The residue to watch on this target is a histidine, part ring and part polar group, sitting on a helix with acidic side chains on either side of it. The target was a bacterial protein of the GNAT family, enzymes that typically move an acetyl group from acetyl-CoA onto another molecule. The binder was a nanobody, and its three variable loops, CDR1, CDR2 and CDR3, did most of the touching.

Target, GNAT family N-acetyltransferase: MKQYRIDELRPKDHEEIKAYFEERFGSSQMEGVYWIPLDPDLLDEVQAAHAECQPFYFAVVLQPTTISFEFLIRTRNRVRCDCIRYANDAQRDSIIHFADSIFETLKILT
Starting nanobody: QVQLVESGGGLVQAEGSLRLSCLVSGDISIIYLMGWYRQAPGKQREFVARIGSSGSTKYADSVRGRFTISKDNSKKTLYLQMGSLQPEDTAVYYCRLYHVFAYWGQGTQVTVSS

Both chains were numbered straight through, without an antibody scheme. Every structure and every verdict here came out of computation; nothing was measured at the bench.

That histidine was the target's H97. Near it on the target lay the acids D93, D100 and E104, with D39 and D41 further along. There was also a greasy side to the site: L42 and A90 in one patch, F25, I36, F58 and F98 in another. In the starting nanobody, CDR1 residues I28 and Y32 and CDR3 residues L97 and H99 all lay against H97. Binder L33 covered L42 and A90, binder R96 paired with D39 and D41, and binder V100 and F101 filled the phenylalanine patch. Each variant below was built on the best sequence so far, which I'll call the parent sequence.

Variant S53T + Y98V + F101K behaved as a badly compromised binder in the predictions, so the parent sequence stayed. In the parent, S53 in CDR2 hydrogen-bonded to target D93, Y98 in CDR3 lay on L42, and F101 in CDR3 lay on F25. With the swaps in, the model could not place any of the three with confidence. One likely factor is lysine's charge, a poor match for the greasy ring of F25, but the three swaps came together and can't be separated.

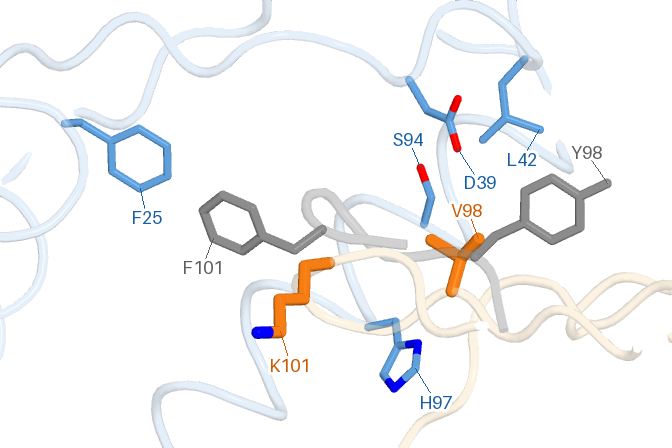
Y98V and F101K laid onto the earlier design's pose, with the old side chains in gray, the new ones in orange and target residues including F25, L42 and H97 in blue. In every panel, a dashed line is a polar contact in that particular model; only those that persist from model to model count as bonds in the text.

Binding of the binder after H99S was predicted to be better than that of the parent sequence, and S99 was carried forward. The old CDR3 histidine had lain against target H97 and F98 and hydrogen-bonded to S101. The serine only grazed its neighbors. So a single swap gave up contacts and still came out ahead, perhaps because a smaller side chain crowded H97 and F98 less.

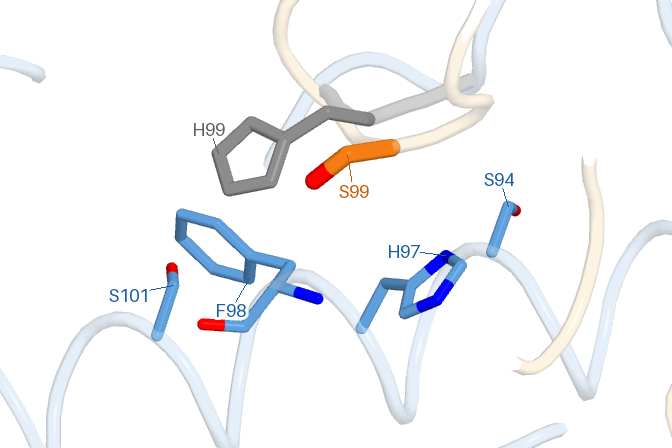
H99S beside target residues S94, H97, F98 and S101.

It seems, from the predictions, that the I31T + L33H + S99T variant binds the target far less strongly than the parent sequence, which was kept. All three residues faced the helix: I31 brushed H97, L33 covered L42, A90 and D93, and S99 sat lightly by H97 and F98. None of the replacements had a dependable position in the model. Histidine is more polar than leucine, which may have suited L42 and A90 poorly, though the other two swaps share the blame.

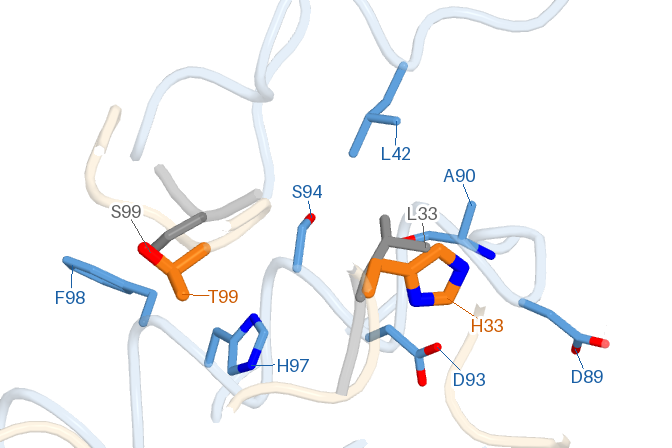
L33H and S99T laid onto the earlier design's pose, near target residues L42, A90, D93 and H97.

The binder was then changed by L33E alone. What followed for binding was, by prediction, severe impairment, and leucine stayed. That leucine, in CDR1, had rested on target L42, A90 and D93. The glutamate could not be placed reliably. A negative charge beside D93, itself negative, probably explains much of it.

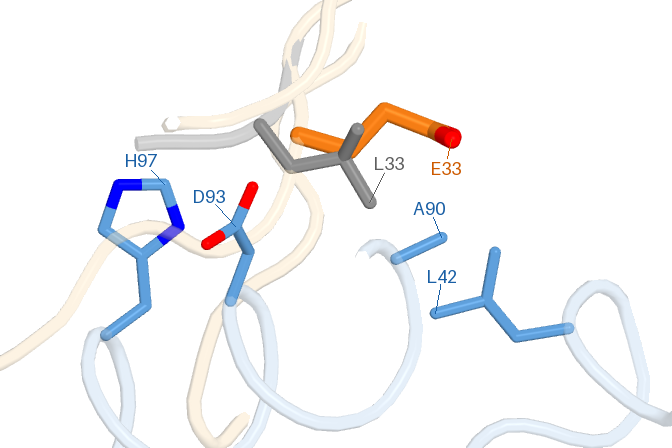
L33E laid onto the earlier design's pose, near target residues L42, A90, D93 and H97.

Next, D27R + S53K in the binder: predicted to weaken binding to the target, plainly but not drastically, so neither swap was kept. D27, at the start of CDR1, had hydrogen-bonded to target T105; R27 moved over to E104, bonding through its backbone. K53 held the backbone bond to D93 but lost the side chain's. Binder S99 and Y103 gained contact with H97, while S29 let go of E104. With gains and losses on both sides, the contacts don't say which change mattered.

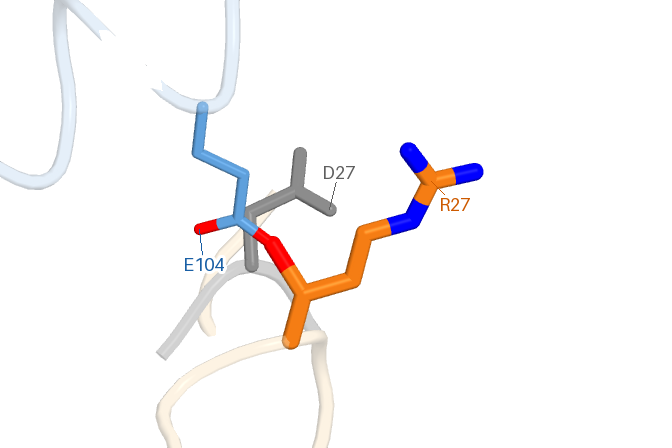
D27R near target residue E104, with the old binder laid onto the new pose.

Variant D27S + Y98S behaved as a badly compromised binder, again by prediction, and the parent sequence stood. D27 had touched T105, and Y98 had lain on L42 while its backbone bonded to H97. Neither serine could be placed with confidence. Serine is too small and polar to replace a tyrosine's ring on L42, a plausible reason, but D27S was there too.

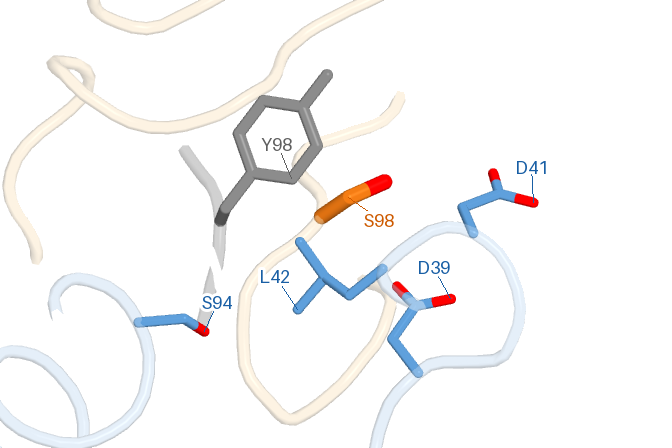
Y98S near target residues D39, D41, L42 and S94.

Binding of the binder after Y32G + R96K + L97V was predicted to be far worse than that of the parent sequence, which remained in place. CDR1's Y32 had been a busy residue, lying on D93, I96, H97 and D100 and hydrogen-bonding to D100. G32 only brushed H97, and so did V97, where L97 had packed. K96, by contrast, kept both salt bridges, to D39 and D41. The loss therefore looks more like a matter of missing side chain at 32 and 97, though the test didn't separate them.

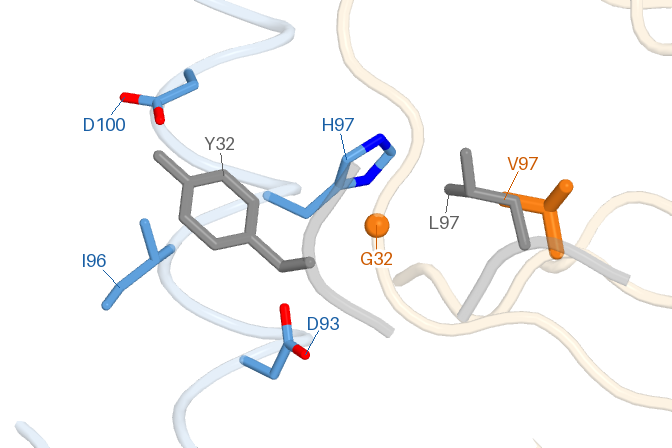
Y32G and L97V near target residues D93, I96, H97 and D100.

It seems, on the computed ranking, that the Y32W + S99V variant binds the target far less strongly than the parent sequence, so both swaps were dropped. Tryptophan took over tyrosine's place opposite D93, H97 and D100, and valine took serine's place by H97 and F98. The model was sure of neither. Tryptophan's extra bulk may have been hard to fit, but valine could equally have done the damage.

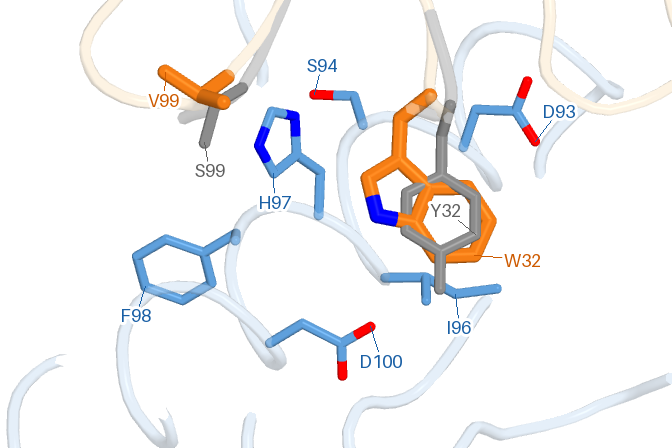
Y32W and S99V near target residues D93, I96, H97, F98 and D100.

The binder was changed by L33T. What followed for binding was, by prediction, another severe impairment, and L33 stayed. This time the new residue could be seen: T33 still touched A90 and D93, and even gained hydrogen bonds to D93, but it lost L42. Binder D27 also shifted from T105 toward E104, acid beside acid. The likeliest reading is that new polar bonds didn't make up for lost greasy cover.

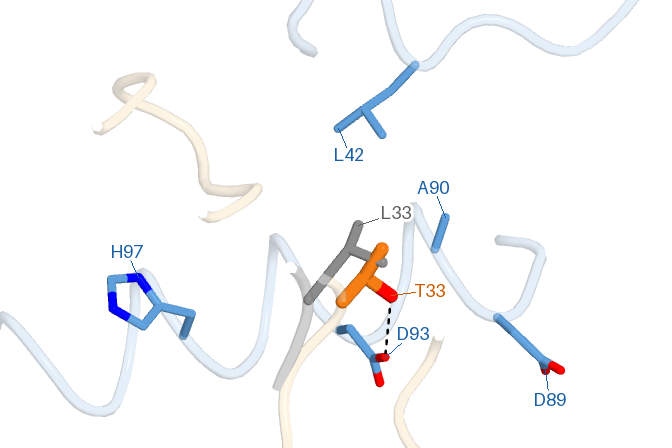
L33T near target residues L42, A90, D93 and H97.

L33A in the binder: predicted to weaken binding to the target heavily, so leucine was kept once more. Alanine is greasy too, but much smaller, and the model couldn't say where it would sit against L42, A90 and D93. Size seems to count here as well as greasiness.

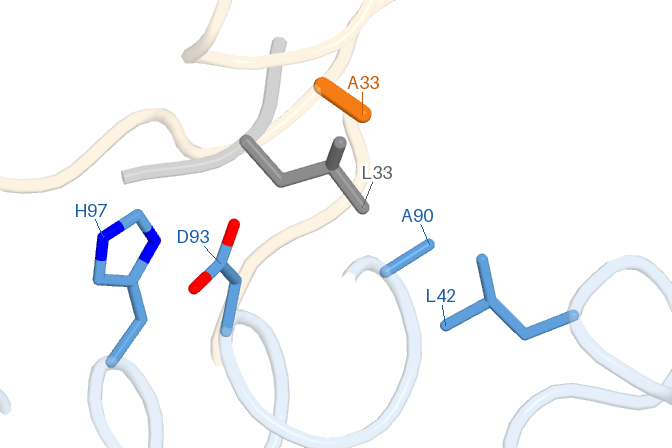
L33A near target residues L42, A90, D93 and H97.

Variant Y32R + R96K behaved as an improved binder in the predictions, and both swaps went into the parent sequence. R32 still lay on target D93, I96 and H97, and it swapped tyrosine's hydrogen bond to D100 for a salt bridge. K96 kept the salt bridges to D39 and D41. A positive charge facing D100 is a natural explanation, but the two swaps arrived together, so neither can claim the gain.

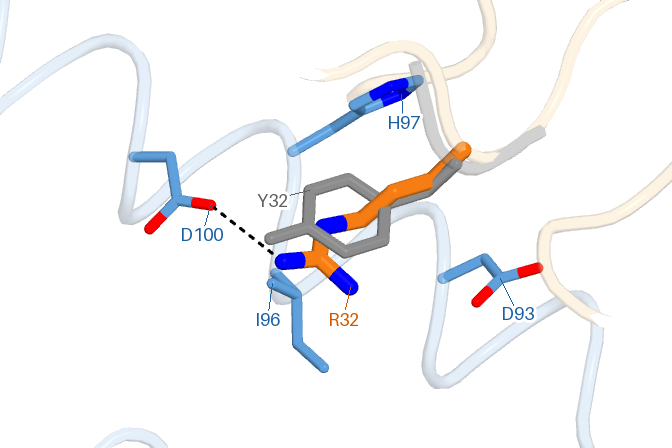
Y32R near target residues D93, I96, H97 and D100.

Binding of the binder after R50K was predicted to be worse than that of the parent sequence, so R50 stayed. This CDR2 arginine had only skimmed D41, L42 and A90. The lysine, also positive, skimmed L42 and A90. That is very little change, and the contacts don't explain the drop.

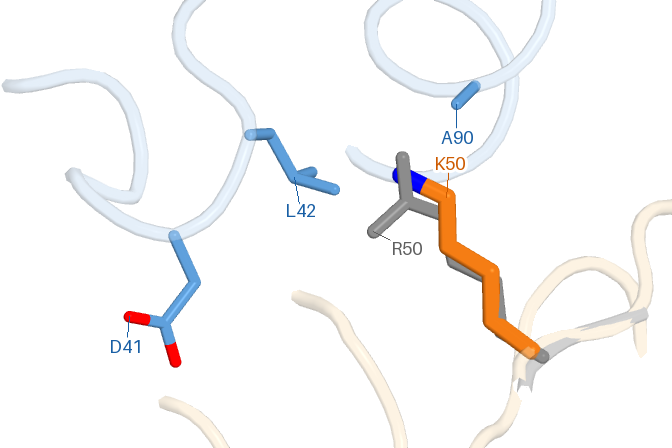
R50K near target residues D41, L42 and A90.

It seems, by prediction, that the I31N + R32E + Y98I variant binds the target far less strongly than the parent sequence, which was retained. R32 had been paired with D100, and E32 reversed that charge in front of D93 and D100. None of the three new residues settled into a trustworthy position. Repulsion between acids is the obvious suspect, with I31N and Y98I as possible accomplices.

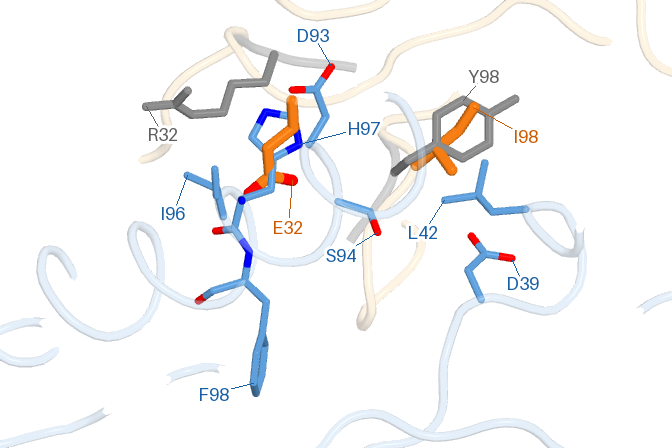
R32E and Y98I laid onto the earlier design's pose, near target residues L42, D93, I96 and H97.

The binder was changed by S53Y + Y98S. What followed for binding was, by prediction, severe impairment, and neither swap was kept. Before, S53 had bonded to D93 and Y98 had lain on L42. Afterwards the model had no firm position for either replacement. The lost ring on L42 may again be part of the story, but this pair alone can't say whether Y53 did harm.

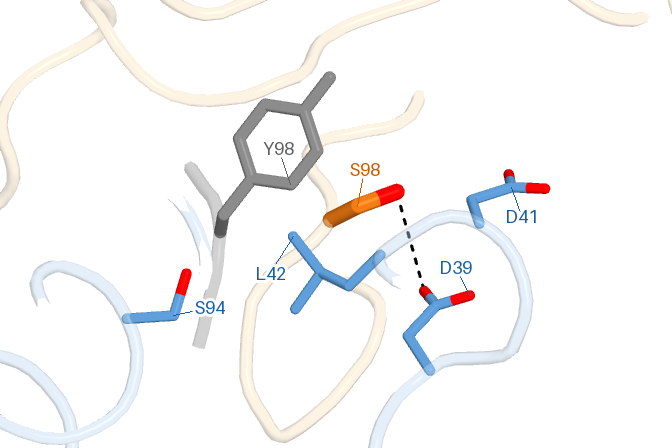
Y98S near target residues D39, D41, L42 and S94.

S99Y in the binder: predicted to weaken binding to the target heavily, so the serine stayed. S99 had been hydrogen-bonding to the backbone of target F98. Y99 gave that up and lay on H97 and S101 instead, while R32 lost its backbone bond to H97 and L33 came off D93. The larger ring probably disturbed its neighbors.

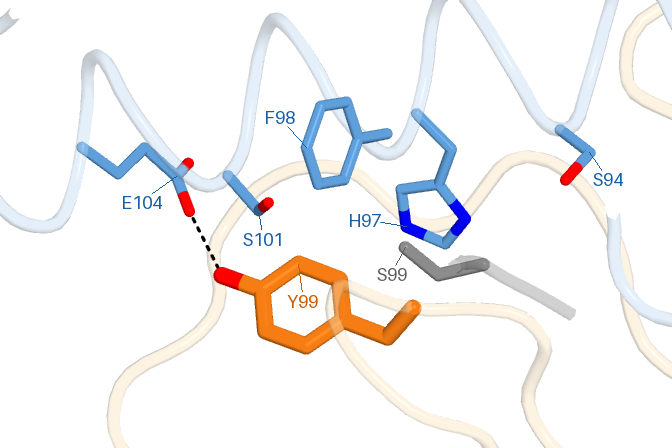
S99Y near target residues S94, H97, F98 and S101.

Variant G52A + S53V + F101K behaved as a badly compromised binder, by prediction, and the parent sequence held. A52 brushed D93 just as G52 had. V53 kept the backbone bond to D93 without the side chain's. The starkest change was at 101: the phenylalanine had lain on R24, F25 and F98, and the lysine held on to nothing. A charged side chain in place of a greasy ring fits that loss, though three swaps were made at once.

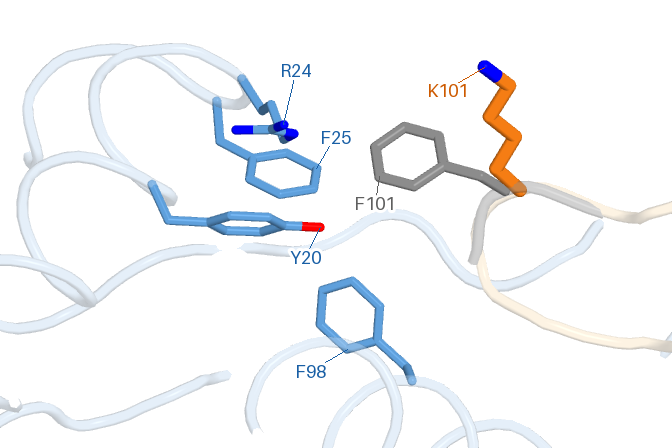
F101K near target residues Y20, R24, F25 and F98.

Binding of the binder after I28R + S29T + S53Y was predicted to be better than that of the parent sequence, and all three swaps were carried forward. R28 formed a salt bridge with target E104, though it also sat near K107, another positive charge. T29 hydrogen-bonded to H97 and lay on D100 and E104. Y53 kept only the backbone bond to D93. Meanwhile R32 let go of H97, and S99 took hold of it. The new charge pair with E104 is a reasonable explanation, but no variant tested these swaps one by one.

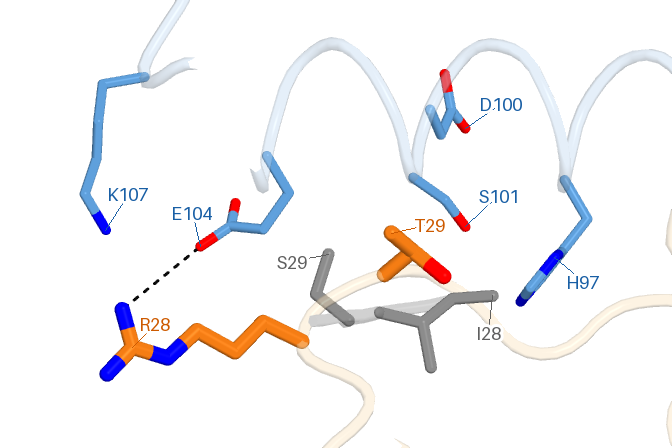
I28R and S29T near target residues H97, D100, S101, E104 and K107.

That last sequence was the overall best, predicted to be far better than the start, with an interface the model was confident in. It carried I28R, S29T, Y32R, S53Y, R96K and H99S.

Best nanobody: QVQLVESGGGLVQAEGSLRLSCLVSGDRTIIRLMGWYRQAPGKQREFVARIGYSGSTKYADSVRGRFTISKDNSKKTLYLQMGSLQPEDTAVYYCKLYSVFAYWGQGTQVTVSS

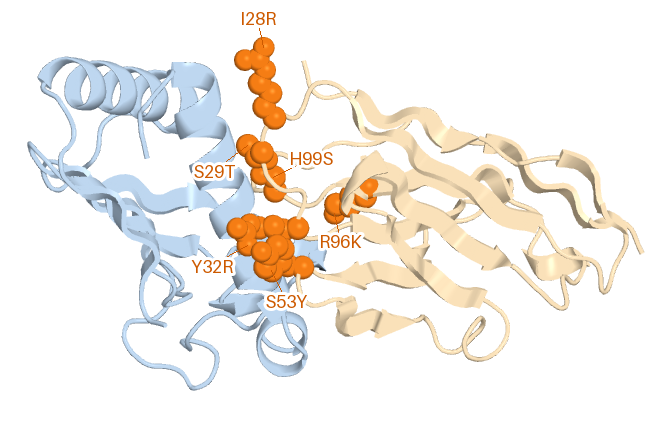
The whole final complex, target in pale blue and binder in pale orange, with the side chains that differ from the start shown as orange spheres.

So what does this target want from a binder? The predictions favor a greasy side chain of leucine's size at binder position 33, over L42 and A90. That is the firmest lesson, because glutamate, threonine and alanine each failed there alone. Position 99, beside H97 and F98, favored a small polar serine: it beat histidine, and tyrosine did badly, both as single swaps.

Against the acids, the predictions favor positive charge. Arginine at 32 and 28 faced D100 and E104 in the improved designs, and lysine at 96 kept its hold on D39 and D41. These came in groups, so their separate worth is unknown. Nor is charge a blanket rule: D27R came with a weaker prediction, and R50K, which kept the charge, still lost ground.

Keep an aromatic ring at 98 on L42, and another at 101 on F25 and F98. Every variant that removed either one fell sharply, but always with other swaps alongside, so treat that as strong suspicion. Position 53 looked more tolerant, since its backbone could hold D93 with different side chains, and tyrosine appeared in both a poor variant and the best one. Above all, the predictions advise against acid near D93 and D100, lysine in the phenylalanine patch, and bulk at 99.